Researcher: The target is an Asp23/Gls24 family envelope stress response protein from Metamycoplasma salivarium, possibly just one domain of it, and the binder is a nanobody.

Target sequence: MEIEKLNEILISTIKTIAGIVEIRTINDEKLIVEYVKNNKSVVNIKLGIVLLTNAYAKTIVEELHQQISYCLAKLNIKIKVLDVYIKGTR

Starting design: DVQLVESGGGLVQAGGSLGLSCAASGTISDDNVEGWYRQAPGKQREMVATSVPEVQRIYADSAKGRFTISRDNAKNTVYLQMNSLKPEDTAVYYCNYEEDRNGKIDDDYWGQGTQVTVSS

A model of the two together, with the target as the first chain:
């Protein structure tokens, strides 16, 4: 699947997660998705997020991982690493 | 009870690299969350990187692209690889171990800290 389509699916899913106020850019991209070397069924994901004030980041990232893993599993894609950058709270 | 021992701190020139280790001992849970925090003089302690078991890594924006957290569960050890160090990275670095039992019950454990000094 093309990375642009994966990005659209993932961004749509991430927006539904309670506690995430905003998806922020990393190097001018909202979400970085890359296939693992020589394997089109495994991805690494990097994203920046802004959380609600007093949100517990670890719980939100666990839910985020669960939701995007579910979406990608329907495409036979697994996550190798999910890197989340906390850009702030609001 | 969990005991944490940090090592690997020291003096390094700007642009250099340093690897920190945090060995945990005692009653170790499979559901543990481990992380690195730092505190510069006169500043509040801040999260640098957190490893949630398996695939999830949470980073402060300031660590982006330069720091990598990793785990060796066989040794109950968490690492922080720091590259491209800057003078503003100078701080005492603390290891944190958090056990998530019954959802929201936390026991926080902290190491004694290891000094990282980055000279210009």
């Amino acid at each position: 699947m093309e990375i642009e389509k994966l990005n659209e699916i993932l961004i749509s899913t991430i927006k539904t997660i309670a506690g995430i106020v905003e998806i922020r850019t990393i190097n001018d991209e909202k979400l970085i998705v890359e296939y693992v070397k020589n394997n089109k069924s495994v991805v690494n994901i990097k994203l920046g997020i802004v959380l609600l004030t007093n949100a517990y980041a670890k719980t939100i990232v666990e839910e985020l991982h669960q939701q995007i893993s579910y979406c990608l599993a329907k495409l036979n894609i697994k996550i190798k690493v999910l890197d989340v950058y906390i850009k702030g709270t609001r | 009870d969990v005991q944490l021992v940090e090592s690997g701190g020291g003096l390094v020139q700007a642009g250099g690299s340093l690897g920190l280790s945090c060995a945990a001992s005692g009653t170790i849970s499979d559901d543990n969350v481990e992380g690195w925090y730092r505190q510069a003089p006169g500043k509040q302690r801040e999260m640098v990187a957190t490893s949630v078991p398996e695939v999830q890594r949470i980073y402060a924006d300031s660590a982006k692209g330069r720091f990598t957290i990793s785990r060796d569960n066989a040794k109950n050890t968490v690492y922080l690889q720091m590259n491209s160090l800057k003078p503003e990275d100078t701080a005492v670095y603390y290891c944190n171990y958090e056990e998530d039992r019954n959802g929201k019950i936390d026991d926080d454990y902290w190491g004694q800290g290891t000094q990282v000094t980055v000279s210009s």

How does it sit?

Modeller: All structures and binding outcomes here are computational estimates, and none has been measured. Numbering runs sequentially along each chain, without an antibody scheme.

The binder's CDR2 lies along a target strand, with V55, R57 and Y59 making backbone hydrogen bonds to the target's L82, V84 and I86. The binder's V33, T50, V52, Q56 and I58 rest against a helix carrying K58, V61, E62 and H65. Salt bridges join the binder's framework D61 to the target's K87, and its CDR3 residue E98 to the target's K58.

Researcher: The binder's R57 pairs its backbone with the target's L82 and V84 and forms a salt bridge with D83. What does R57K do?

Modeller: It comes out far behind the starting design in the prediction, with no reliable placement on the target. Lysine keeps the charge, so positive charge alone is apparently not enough here.

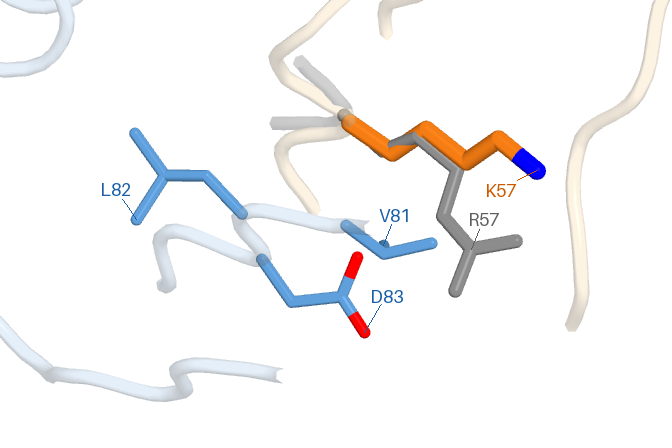
R57K, laid onto the earlier pose, by target V81, L82 and D83, with the old side chain gray, the new one orange and target residues blue. Each close-up shows one of several predicted models, with close polar atoms joined by dashes; the text counts only contacts that most of the models share.

Researcher: And R57H, replacing that same salt-bridging arginine?

Modeller: Predicted affinity increases, and this variant becomes the reference for comparison. H57 keeps the backbone pairing and hydrogen-bonds to the target's D83. A compact polar ring may suit the strand better than a long, flexible chain. The binder's D100 also no longer lies near the like-charged target E62.

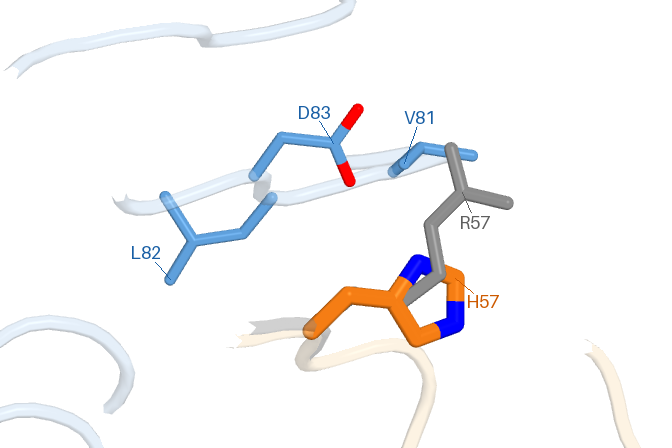
R57H with target V81, L82 and D83.

Researcher: In CDR2, E54 only grazes the target's H65, while V55 rests on K80 and bonds to the backbone of L82. What about E54W with V55I?

Modeller: The pair is predicted to impair binding severely, and no dependable pose emerges. Added bulk or lost charge could be responsible, but the two mutations can't be separated.

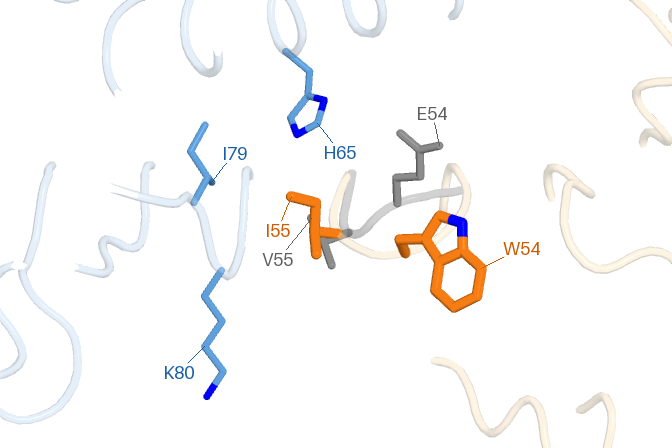
E54W and V55I with target H65, I79 and K80.

Researcher: V33, in CDR1, leans on the target's K58. How does V33L fare?

Modeller: It comes out behind in the prediction. L33 has no consistent target contact, though the binder's Q56 gains a hydrogen bond to H65. Leucine's longer shape may fit less well than valine's.

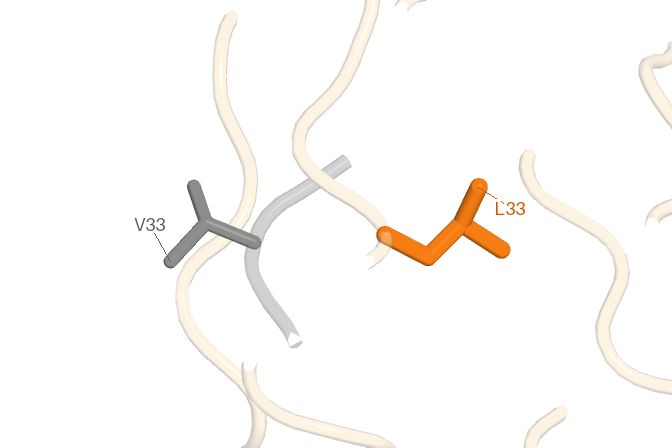
V33L, with the old binder laid onto the new pose and no target residue close enough to draw.

Researcher: The binder's Y59 lies against the target's D83 and Y85 and pairs its backbone with V84 and I86. What happens with Y59W?

Modeller: Predicted affinity decreases sharply, and the binding pose becomes uncertain. The larger double ring may be hard to accommodate while the backbones stay paired.

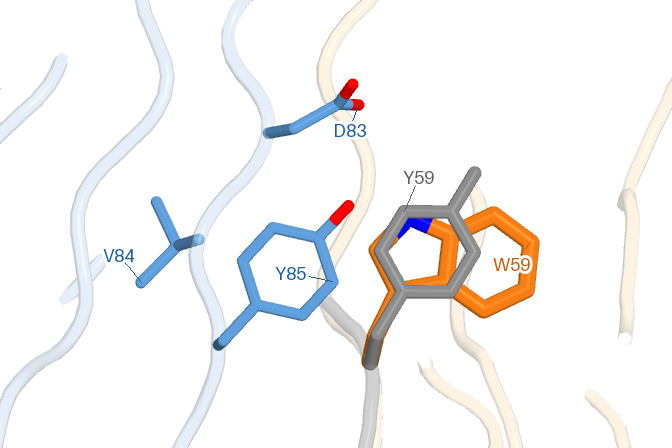
Y59W with target D83, V84 and Y85.

Researcher: Beside it, I58 nestles against the target's V61 and I86. What about I58W?

Modeller: That variant falls far behind in the prediction, again without a trustworthy pose. Isoleucine occupies a hydrophobic spot between helix and strand, which tryptophan probably overfills.

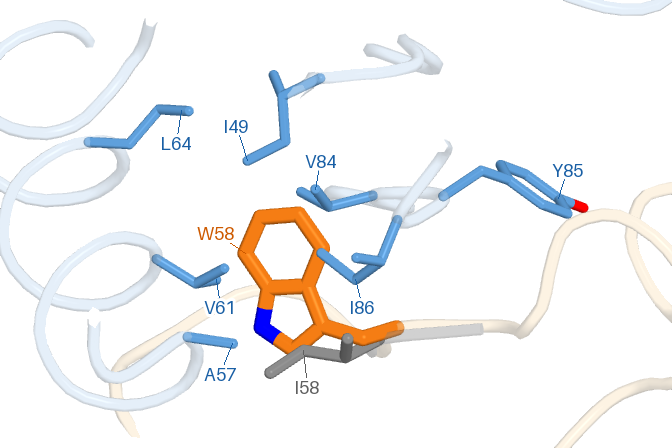
I58W, laid onto the earlier pose, with target I49, A57, V61, L64, V84, Y85 and I86.

Researcher: Take V55, with its contact to the target's K80 and backbone bond to L82. What does V55W do alone?

Modeller: It is predicted to impair binding greatly. No convincing complex forms to show why, but a bulky aromatic may disturb this end of the strand pairing.

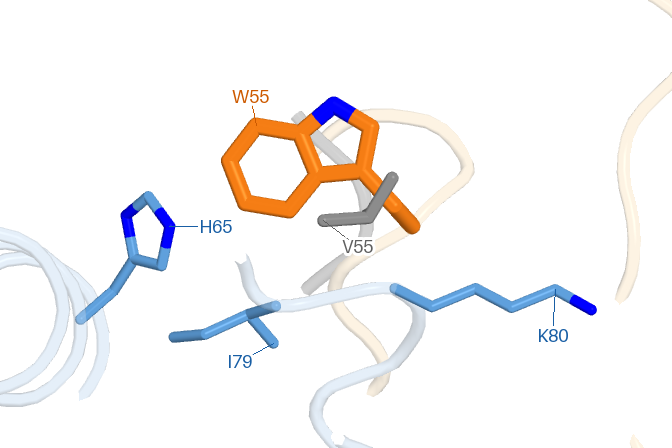
V55W with target H65, I79 and K80.

Researcher: And V55D, at that same spot beside K80 and L82?

Modeller: It comes out ahead in the prediction and joins R57H in the reference. D55 keeps the backbone bond and now rests against the target's V81. An acid might be favorable near K80, though no salt bridge appears.

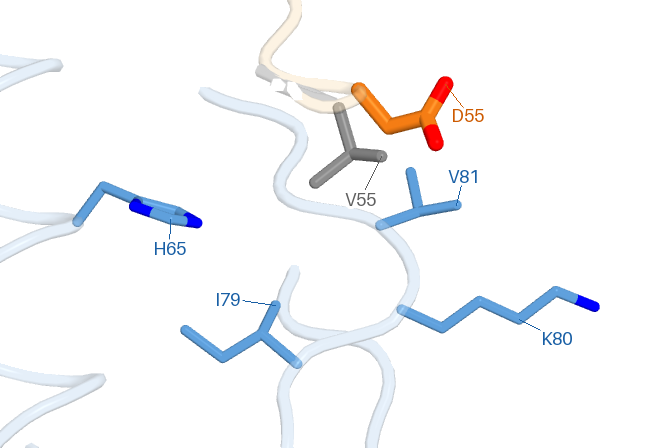
V55D with target H65, I79, K80 and V81.

Researcher: I105, in CDR3, has no lasting contact with the target. What does I105F change?

Modeller: Predicted affinity stays about level, so the reference keeps isoleucine. F105 reaches the target's Y56 and K58, and the binder's T50 meets K58, while its I58 loses touch with A57. Extra contacts need not bring a net gain.

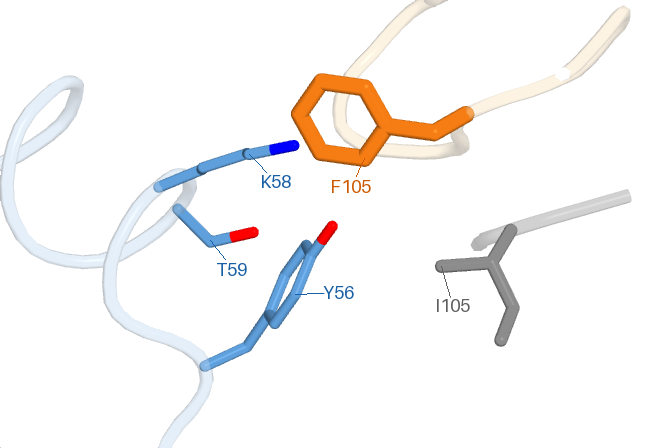
I105F with target Y56, K58 and T59.

Researcher: The binder's Q56 sits against the target's H65, and its I58 against A57, V61 and I86. How about Q56M with I58L?

Modeller: Together they come out far behind in the prediction. M56 spreads over the target's V61, E62, H65 and L82, but L58 retains only V61, and the binder's E98 loses its hydrogen bond to Y56. Poorer packing at binder position 58 is plausible, although this variant can't assign blame.

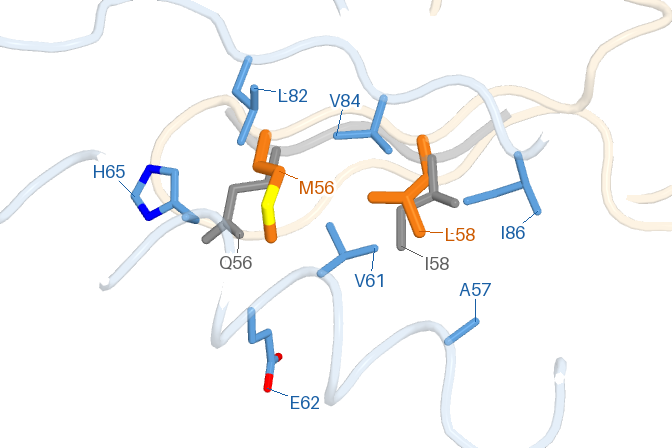
Q56M and I58L with target A57, V61, E62, H65, L82, V84 and I86.

Researcher: In CDR3, E98 hydrogen-bonds to the target's Y56 and forms a salt bridge with K58, which D100 just brushes. What do E98Q and D100W do together?

Modeller: Predicted affinity increases greatly, and both enter the reference. Q98 has no stable target contact, but W100 lies against the target's Y56 and K58, and the binder's H57 now also rests on D83. A broad ring covering a tyrosine and a lysine's hydrocarbon stem may outweigh the lost salt bridge, though neither mutation is isolated here.

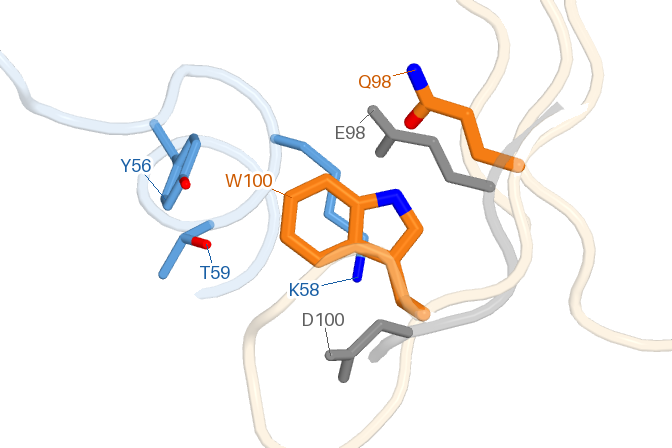
E98Q and D100W with target Y56, K58 and T59.

Researcher: The binder's D55 touches the target's V81, its Y59 touches D83 and Y85, and both pair with the strand's backbone. What about D55V with Y59V?

Modeller: The combination is predicted to impair binding heavily and leaves the pose unresolved. It undoes an earlier gain and removes an aromatic ring, so either mutation could contribute.

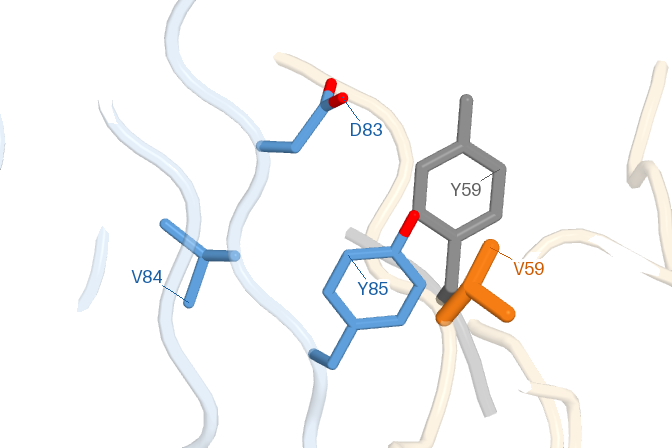
Y59V with target D83, V84 and Y85.

Researcher: The binder's I58 now contacts the target's A57, K58, V61 and I86. What does I58L do by itself?

Modeller: Predicted affinity decreases steeply. L58 still reaches A57, V61 and I86, trading K58 for V84, and the binder's D31 comes near the like-charged E62. Leucine matches isoleucine in size, so shape probably matters, and isoleucine's branch near the backbone also suits a strand.

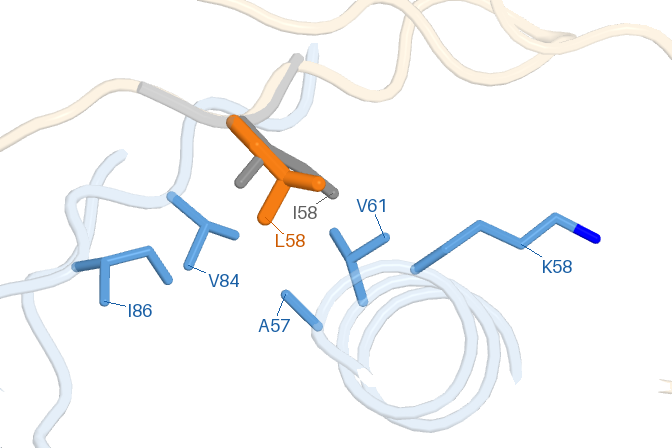
I58L with target A57, K58, V61, V84 and I86.

Researcher: Y59 still lies on the target's D83 and Y85, while G103 in CDR3 skims Y56 and T59. How do Y59F and G103D fare?

Modeller: They come out roughly even in the prediction and aren't carried forward. F59 preserves tyrosine's contacts and backbone bonds, and D103 stays peripheral. Elsewhere, the binder's D31 approaches E62 and its I58 loses the target's K58. The tyrosine hydroxyl looks dispensable, unless the mutations offset each other.

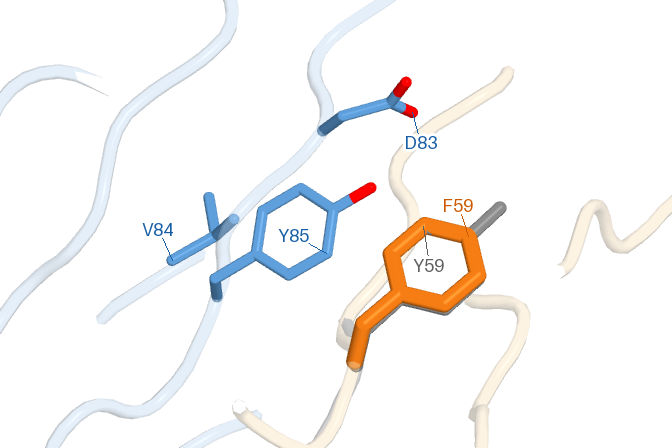
Y59F with target D83, V84 and Y85.

Researcher: V33 still leans on the target's K58. What does V33L do in the current reference?

Modeller: It lands far behind in the prediction. This time L33 does touch the target's K58, and the binder's D31 forms a salt bridge with that lysine. However, D31 also nears E62, and the binder's I58 loses its contact with the lysine. Leucine may disturb the fit around this helix in both settings.

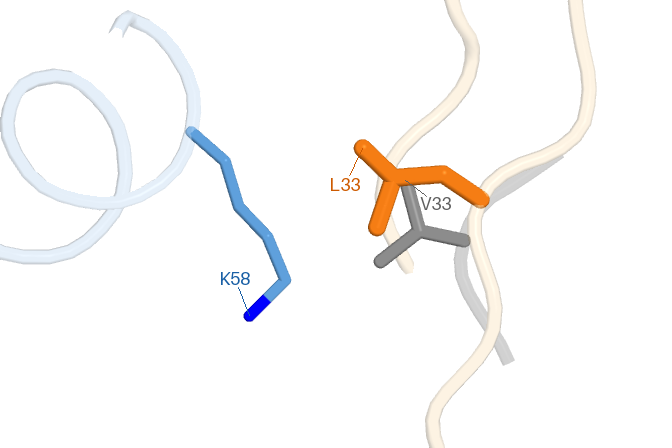
V33L with target K58.

Researcher: The binder's W100 covers the target's Y56 and K58. What about W100V?

Modeller: Predicted affinity decreases substantially. V100 makes no persistent target contact, and the binder's I58 loses A57. New contacts from the binder's T50 and Q98 to the target's K58 don't compensate. With Q98 present in both designs, this supports a real role for tryptophan, probably through its reach and broad face.

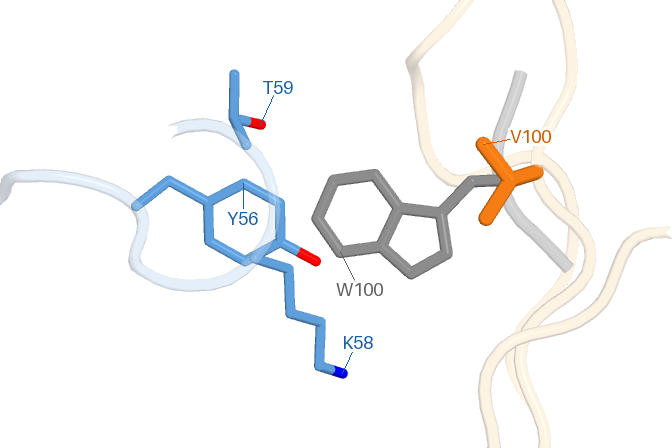
W100V with target Y56, K58 and T59.

Researcher: The binder's D55 rests on the target's V81 and bonds to the backbone of L82. What does D55E do?

Modeller: Predicted binding is essentially unchanged, so aspartate stays. E55 keeps the same contacts, while the binder's D31 moves near the target's E62. Either acid seems acceptable here.

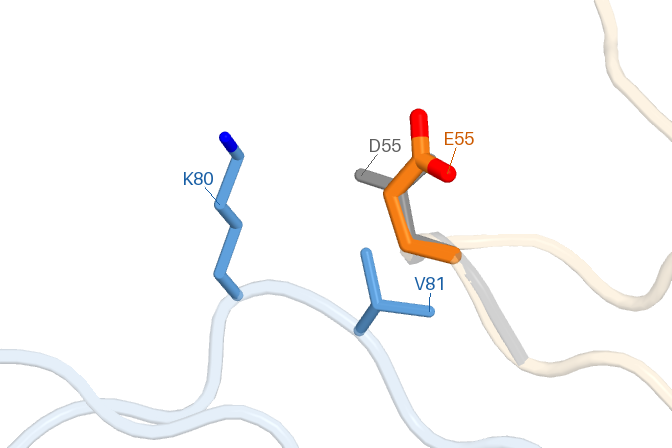
D55E with target K80 and V81.

Researcher: Which design is best overall?

Modeller: The reference carrying V55D, R57H, E98Q and D100W. It comes out far ahead of the starting design in the prediction, with a confidently modelled interface.

Final design: DVQLVESGGGLVQAGGSLGLSCAASGTISDDNVEGWYRQAPGKQREMVATSVPEDQHIYADSAKGRFTISRDNAKNTVYLQMNSLKPEDTAVYYCNYQEWRNGKIDDDYWGQGTQVTVSS

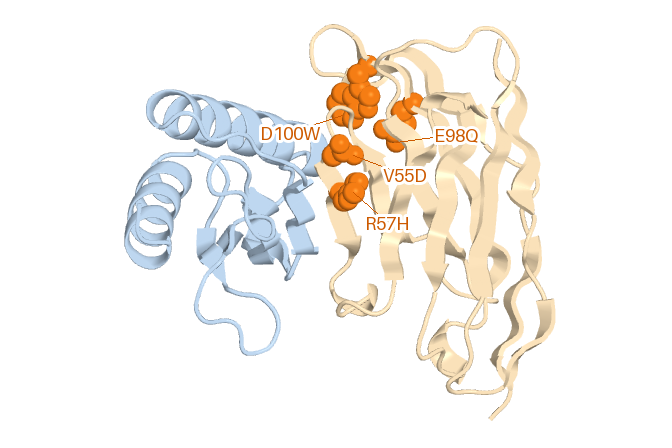
The whole final complex, with the target pale blue, the binder pale orange and side chains that differ from the start as orange spheres.

Researcher: So what does this target want from a binder?

Modeller: The predictions favor CDR2 paired backbone to backbone with the target's L82, V84 and I86. Along that stretch of the binder, they favor an acid at 55, histidine at 57 facing D83, isoleucine at 58 between helix and strand, and tyrosine or probably phenylalanine at 59. Around the target's Y56 and K58, they favor tryptophan at binder position 100 and valine at 33, and a salt bridge from 98 appears unnecessary. The binder's V52, Q56 and D61 also contact the target's E62, H65 and K87 respectively, but none is varied alone.

The predictions disfavor tryptophan at binder positions 55, 58 and 59, and valine in place of W100. Seemingly conservative swaps also call for care, since lysine at 57 and leucine at 33 or 58 are all predicted to impair binding.